Researcher: The target is a type III toxin-antitoxin system toxin of the ToxN/AbiQ family, from Lachnospiraceae: MKHELKLYWIDMKYIRNLHAKDDRIYNSSPQLAKHTRPYIGIIVTCNGQKYCIPLTSFKPKHENMSDRIDFSRIIINSKIIAALNFSRMIPVETSQLSRIDTKIRKHDTSEIAKRKQLYRQELQWCNENYDKIVNKANVLYNKYMSGEYFKRRHDCLNFAELEKICKHYNSQ

The starting design is an 84-residue minibinder: NPPLDPFKEAKAMGSEFLAFLVLAELAEGGVSREETESLLKQAGFSEEKRKKLLKIFDKLKKAKKKAKSFNDFMILVDEIGESQ

Predicted structure:
């Protein structure tokens, strides 16, 4: 079965509301690079709730990080190009999502085309690794929500609290 | 829930990420450089920090002018953010 994940930009006002409750949404763990990137990621479902898993750009420190319960490196042709940080995934609804058009068009500037190519490479890897991504997200989510101890539990956002905020934000 | 003052929040948390996103939101909304500096002053950012943030804001406003769509703007915002 082919999978066709999309990249989404998450509404900045919604991100600010979550950040007011947990400032780690923008902070990587000490081993990950700090970014000033908008919250961009892919969508999976955990227990019927949509989650956005953020993509981070490649940083030199990622070379020393092993694959973990909460983290996957994106490696193409033996080169690390990005990472997925499952511990920073956030609940979302469709109203907060803006799809990123990654199709390279004739009128694109070189700046736009270059970044779209990066997004296309990241998405290609995500689609080829779809089952692994979905499994890691759900394993992490289920362990966290059950109260099970695991080494990096403290790095996870409070998924239950954020889900309450997400629901409240989207109600009228 | 009404939003908190986002620049005060960014300063209190030491969050360069939040400050950048607020600047991008202001640039997208067409907020002037003068109004943006006033908001930074109200939040208590030092003159040195305001100069740095306003240079970033200028890049974001140029990106808004260059962008042919919201999609293009967000791609340029992502590139500007990574270059910081």
């Amino acid at each position: 079965m082919k999978h066709e994940l999309k990249l989404y930009w998450i509404d900045m006002k919604y991100i600010r509301n979550l950040h007011a409750k947990d400032d780690r949404i923008y902070n990587s763990s000490p081993q990950l690079a700090k970014h000033t990137r908008p919250y961009i990621g892919i969508i999976v479902t955990c227990n019927g709730q949509k989650y956005c898993i953020p993509l981070t750009s490649f940083k030199p420190k990622h070379e020393n990080m092993s694959d973990r319960i909460d983290f996957s490196r994106i490696i193409i042709n033996s080169k690390i190009i990005a990472a997925l940080n499952f511990s920073r995934m956030i609940p979302v609804e469709t109203s907060q999502l803006s799809r990123i058009d990654t199709k390279i068009r004739k009128h694109d500037t070189s700046e736009i085309a270059k970044r779209k190519q990066l997004y296309r490479q990241e998405l290609q890897w995500c689609n080829e690794n779809y089952d692994k991504i979905v499994n890691k997200a759900n394993v992490l989510y289920n362990k966290y929500m059950s109260g099970e101890y695991f080494k990096r539990r403290h790095d996870c956002l409070n998924f239950a609290e954020l889900e309450k905020i997400c629901k409240h934000y989207n109600s009228q | 829930n009404p939003p908190l003052d986002p620049f005060k929040e960014a300063k209190a948390m030491g969050s360069e990420f939040l400050a950048f996103l607020v600047l991008a939101e202001l640039a997208e909304g067409g907020v002037s450089r003068e109004e943006t500096e006033s908001l930074l002053k109200q939040a208590g950012f030092s003159e040195e920090k305001r100069k740095k943030l306003l240079k970033i804001f200028d890049k974001l406003k140029k990106a808004k002018k260059k962008a042919k769509s919201f999609n293009d703007f967000m791609i340029l915002v992502d590139e500007i953010g990574e270059s910081q």

Where does it sit?

Modeller: Mainly through helices 2 and 5, it covers a site where the target's hydrophobic W9, M12, P38 and I112 lie among its charged R16, R37, E111 and R115. All structures and outcomes here are computational predictions, with no experimental measurements behind them.

Researcher: What does F17I do in binder helix 2?

Modeller: It underperforms the starting design in silico. F17 rests against target Y26 and T36, whereas I17 meets target Q124 with the binder in a different pose. The aromatic ring may help hold the original arrangement.

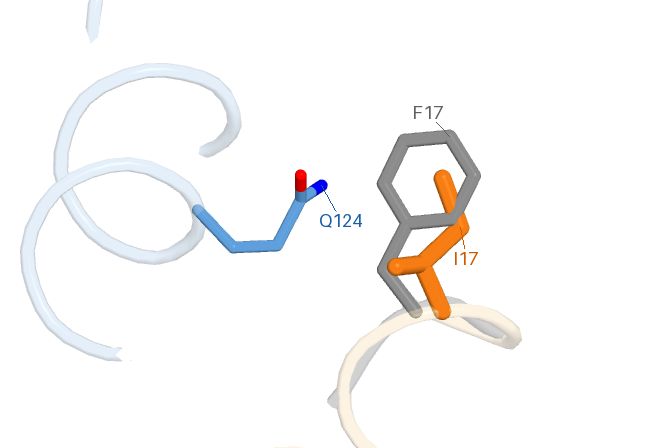
F17I near target Q124, with the binders overlaid, the old side chain gray, the new one orange and target residues blue. Each close-up shows one of several predicted models, with close polar atoms joined by dashes; only those that persist from model to model count as bonds in the text.

Researcher: And F17V at the same position?

Modeller: That is also predicted to be damaging. Again the binder moves, and residue 17 trades target Y26 and T36 for Q124. Neither branched aliphatic side chain seems to replace a broad, flat ring, so F17 stays.

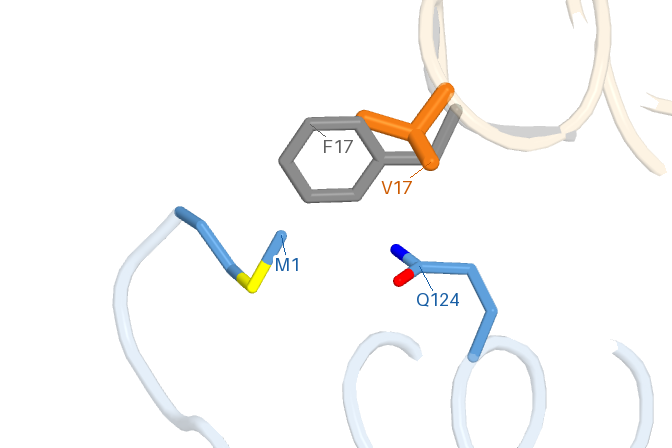
F17V with target M1 and Q124, the binders overlaid.

Researcher: What about V22I, further along helix 2?

Modeller: The mutation is predicted to be strongly deleterious. V22 only grazes target R16, and the variant cannot be placed reliably. That slight contact does not explain why one extra methylene costs so much.

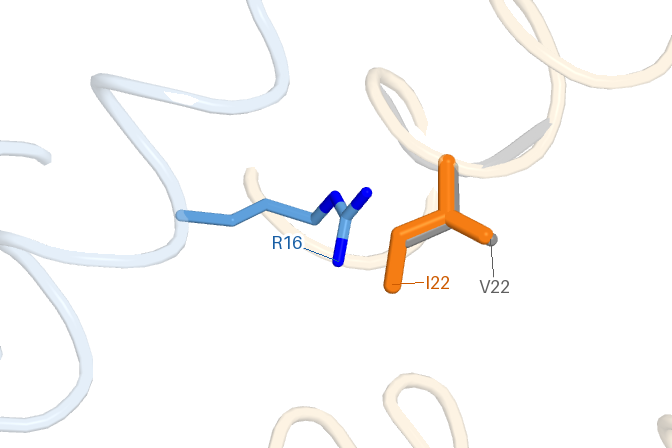
V22I overlaid beside target R16.

Researcher: How does P6A in helix 1 fare?

Modeller: It is predicted to be beneficial and becomes the running best. P6 brushes target R16, while A6 has no persistent target contact. Elsewhere, binder M74 gains target M12, and binder L18 and L21 lose target H19 and P38, respectively. Alanine may change how helix 1 settles, but the contacts give no clear reason.

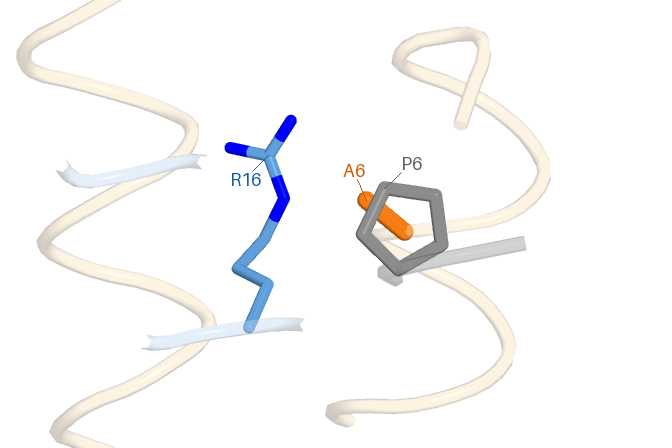
P6A beside target R16.

Researcher: With A6 carried forward, what does L18S do in helix 2?

Modeller: It underperforms the running best by a wide margin in silico. L18 lies against target R16, whereas S18 touches and hydrogen-bonds to target S98 in a different pose. In this background, leucine may help position the helix.

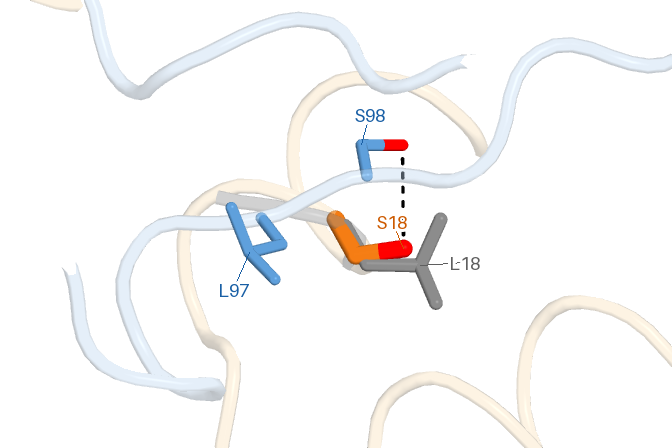
L18S with target L97 and S98, the binders overlaid.

Researcher: What if L18F comes with D72P in helix 5?

Modeller: The pair is predicted to be severely damaging. Beforehand, L18 contacts target R16, and D72 touches target I112 near the like-charged D108. Afterwards, no dependable pose emerges. A ring could crowd the site and proline could disturb the helix, but this trial cannot separate them.

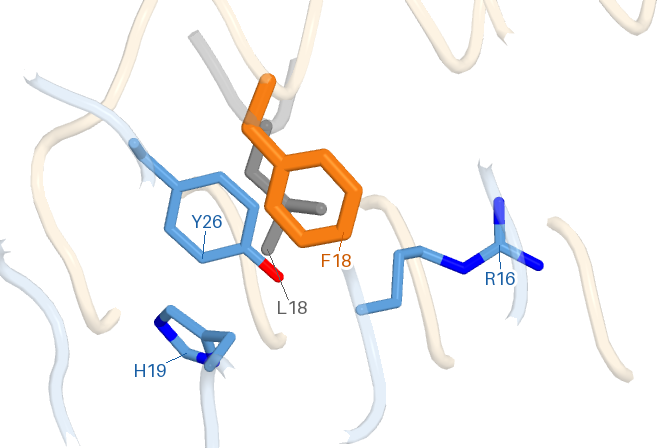
L18F overlaid near target R16, H19 and Y26.

Researcher: How about K66R in helix 4?

Modeller: It is predicted to be neutral, so K66 stays. Either positive side chain forms a salt bridge with target E111. Binder N1 and A6 gain contacts with target R16, and binder E9 with target A20, without a net benefit.

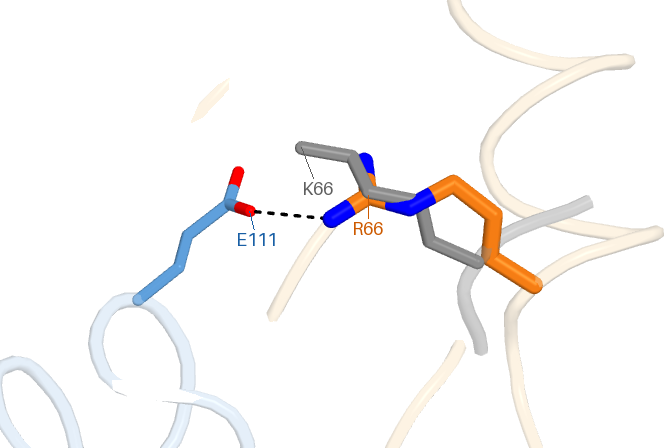
K66R beside target E111.

Researcher: What happens with K68Y, in the loop before helix 5?

Modeller: In silico, it underperforms badly. K68 lightly touches target H107, and the tyrosine variant has no trustworthy placement. A flexible, charged side chain becomes a bulky ring, but the contacts leave the cause open.

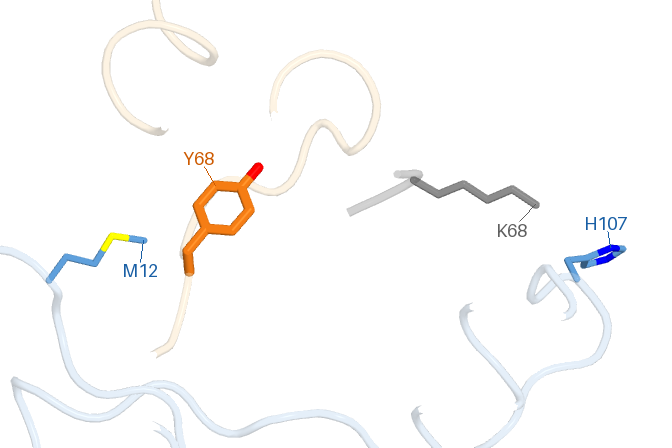
K68Y overlaid with target M12 and H107.

Researcher: Back in helix 2, what about L18Y?

Modeller: This is predicted to be highly deleterious. Where leucine meets target R16, tyrosine leaves the binder without a reliable pose. Both trials with a ring here fare poorly, suggesting limited room, although crowding cannot explain the serine result.

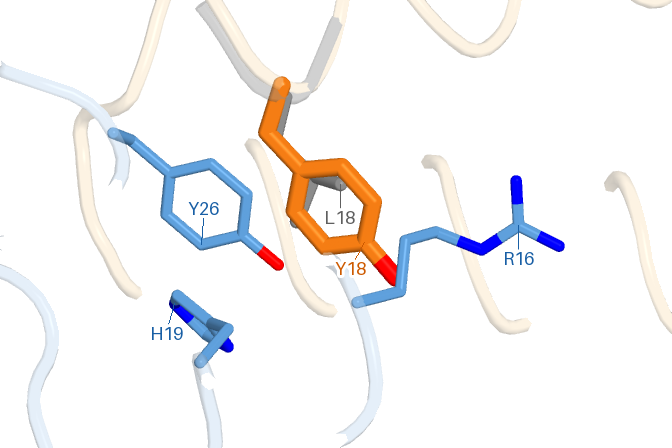
L18Y overlaid near target R16, H19 and Y26.

Researcher: And E16D in that helix?

Modeller: It is predicted to be tolerated, with no real change, and is not kept. E16 skims target K34 and T36, and D16 only T36. Binder A6 and E9 pick up target R16 and A20, respectively. Shortening such a peripheral acid appears to matter little.

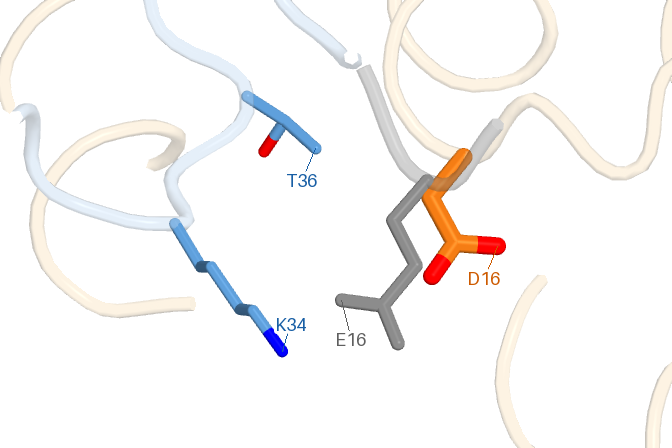
E16D with target K34 and T36.

Researcher: What does L76F do in helix 5?

Modeller: The prediction is neutral, and L76 remains. Both side chains lie against target E111 and I112, so there seems to be room for a ring but no reward. Binder F17 loses target I15, and binder D78 stops packing against target R115.

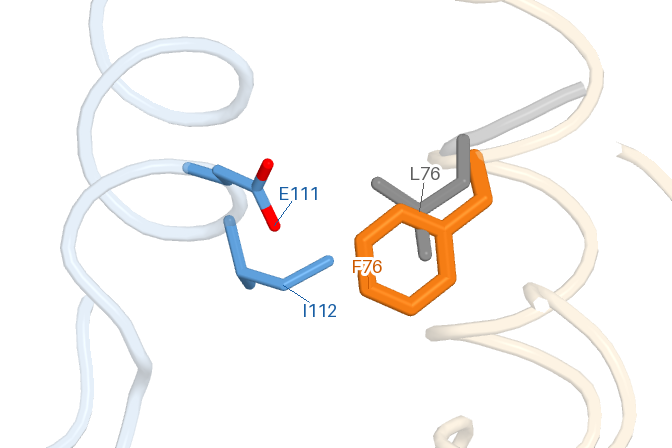
L76F with target E111 and I112.

Researcher: How do F70Y and E79D fare together in helix 5?

Modeller: They are predicted to be very damaging. F70 grazes target W9, while E79 lies against target R115 and forms a salt bridge with it, despite the nearby negative E111. The variant cannot be confidently positioned. The shorter aspartate might reach that arginine less well, but this pair alone cannot assign blame.

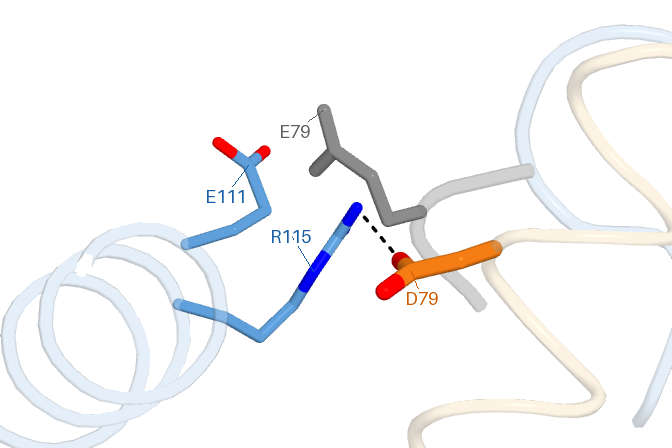
E79D with target E111 and R115.

Researcher: And F70Y by itself?

Modeller: It outperforms the running best in silico and is kept alongside A6. The ring swaps a faint contact with target W9 for faint ones with M12 and S98. Binder L18 gains target H19 and binder F20 gains target R37, while binder D78 loses its packing against target R115. The hydroxyl may suit this partly polar spot. The result also implicates E79D in the previous trial, at least alongside Y70.

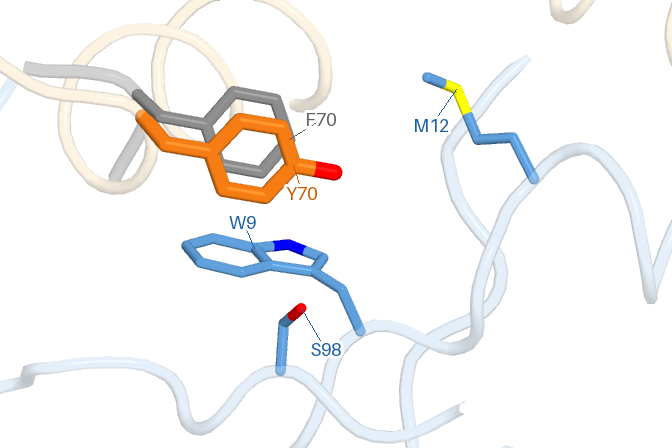
F70Y with target W9, M12 and S98.

Researcher: What about L18S in helix 2 with D78M in helix 5?

Modeller: The combination is predicted to be strongly advantageous, and both mutations join the running best. S18 only brushes target R16 and H19, where leucine packed. D78 had salt bridges with target R37 and R115, a hydrogen bond to Y119 and packing against P38 and I40. M78 gives up the polar bonds and nestles among target W9, R37, P38, I40 and R115.

Binder V22 and Y70 now rest against target R16 and S98, respectively, and binder N71 hydrogen-bonds to target W9, while binder M13 and F20 lose target D23 and R37. Burying a charge is costly, so methionine may better suit a pocket with hydrophobic walls. Still, D78M is never tried alone, and the earlier L18S trial lacked Y70, so the credit belongs to the pair.

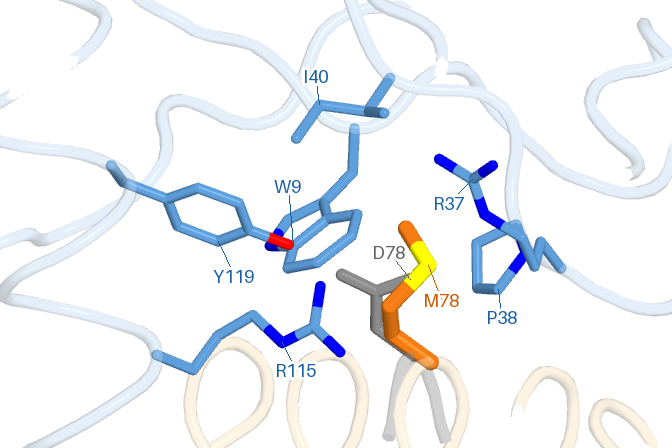
D78M among target W9, R37, P38, I40, R115 and Y119.

Researcher: What follows from L21I in helix 2 with L76I in helix 5?

Modeller: That design underperforms in silico. Residue 21 keeps target M12 and R16 but loses I15, and residue 76 keeps target I112 but loses E111. The salt bridges from binder K66 and D72 to target E111 and K116 disappear, as does binder M78's contact with target R115. Branching nearer the backbone may fit less well at either position or both.

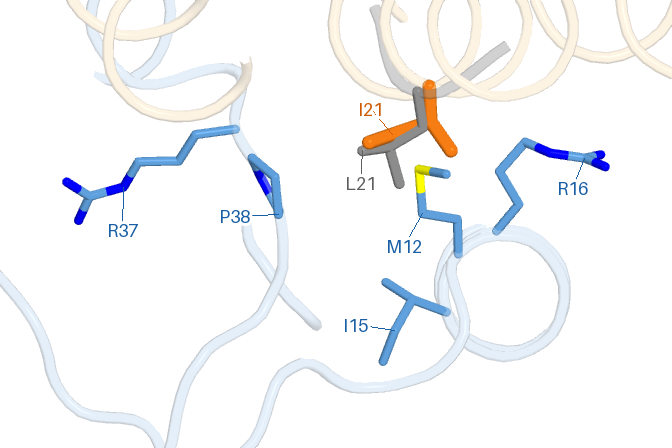
L21I with target M12, I15, R16, R37 and P38.

Researcher: And L21E alone?

Modeller: A strongly deleterious effect is predicted. E21 keeps target M12 and hydrogen-bonds to Y26, but loses I15 and R16. Binder F17 exchanges target I15 and H19 for T36, and binder A24 loses target M12. One hydrogen bond probably cannot repay the lost hydrophobic packing.

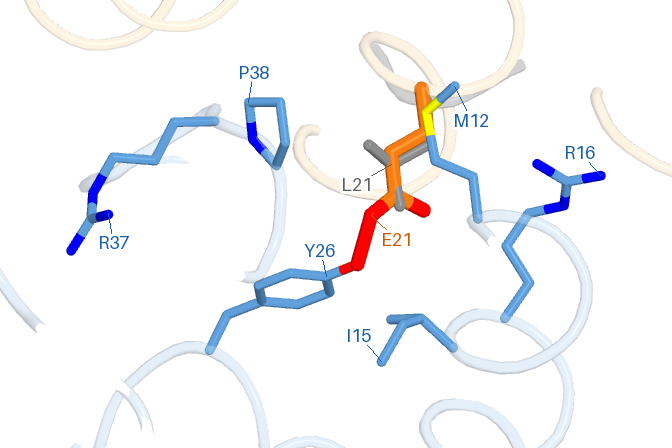
L21E with target M12, I15, R16, Y26, R37 and P38.

Researcher: How does M74R in helix 5 do?

Modeller: It is predicted to be severely damaging. M74 sits against target W9, M12 and P38; arginine keeps only W9, adding I100 and a hydrogen bond to S98. Binder K68, I75 and V77 gain contacts, but binder Y70 loses target S98 and binder N71 loses target W9 and I100. A long, charged side chain seems ill suited to this nonpolar patch.

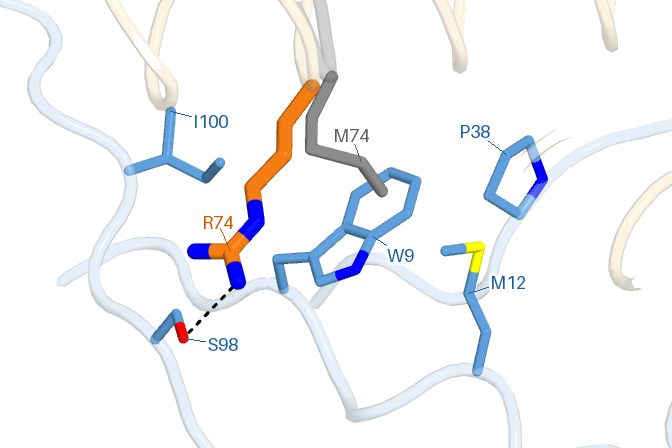
M74R with target W9, M12, P38, S98 and I100.

Researcher: What about E16Q with L21Y, both in helix 2?

Modeller: Together they underperform the running best in silico. E16 has no lasting target contact, and Q16 just reaches target T36. Y21 retains leucine's contacts with target M12, I15 and R16, adds R37 and P38, and hydrogen-bonds to the backbone of R37 and Y39. These extra contacts do not explain the decline, and neither mutation is isolated.

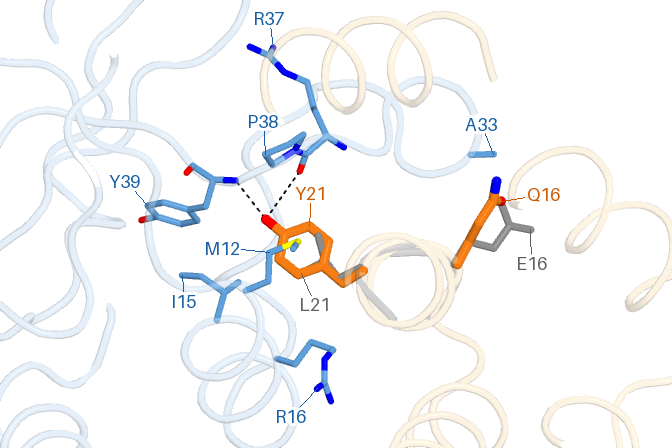
L21Y and E16Q with target M12, I15, R16, A33, R37, P38 and Y39.

Researcher: Which design is best overall?

Modeller: The one carrying P6A, L18S, F70Y and D78M, which far outperforms the start in silico and has a confidently predicted interface: NPPLDAFKEAKAMGSEFSAFLVLAELAEGGVSREETESLLKQAGFSEEKRKKLLKIFDKLKKAKKKAKSYNDFMILVMEIGESQ

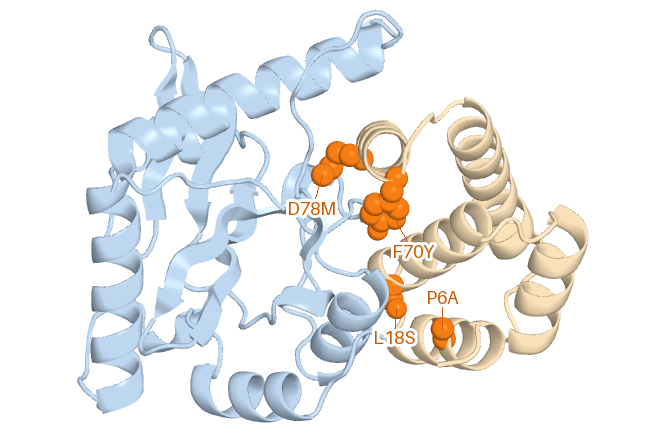
The final complex, with the target pale blue, the binder pale orange and side chains that differ from the start as orange spheres.

Researcher: What does this target want from a binder?

Modeller: The predictions favor hydrophobic faces on two helices. On helix 2, that means aromatic F17 against target I15, H19 and Y26, and leucine at 21 against target M12, I15 and R16. On helix 5, methionines at 74 and 78 cover target W9 and P38, with M78 favored in combination with a small serine at 18. Binder I75 and L76 meet target I112, and phenylalanine is tolerated at 76. Tyrosine is preferred at 70, beside target S98, and alanine at 6, off the interface.

Around this core, the favored design pairs charges: binder E25 with target R16, binder K66 with target E111, binder E79 with target R115, and binder E82 with target R37 and R115. Arginine serves about as well at 66.

The predictions disfavor glutamate at 21, arginine at 74, branched aliphatic residues at 17, isoleucine at 22, tyrosine at 18 or 68, and aspartate at 79 alongside Y70. They also warn against trading hydrophobic fit in the core for an extra hydrogen bond.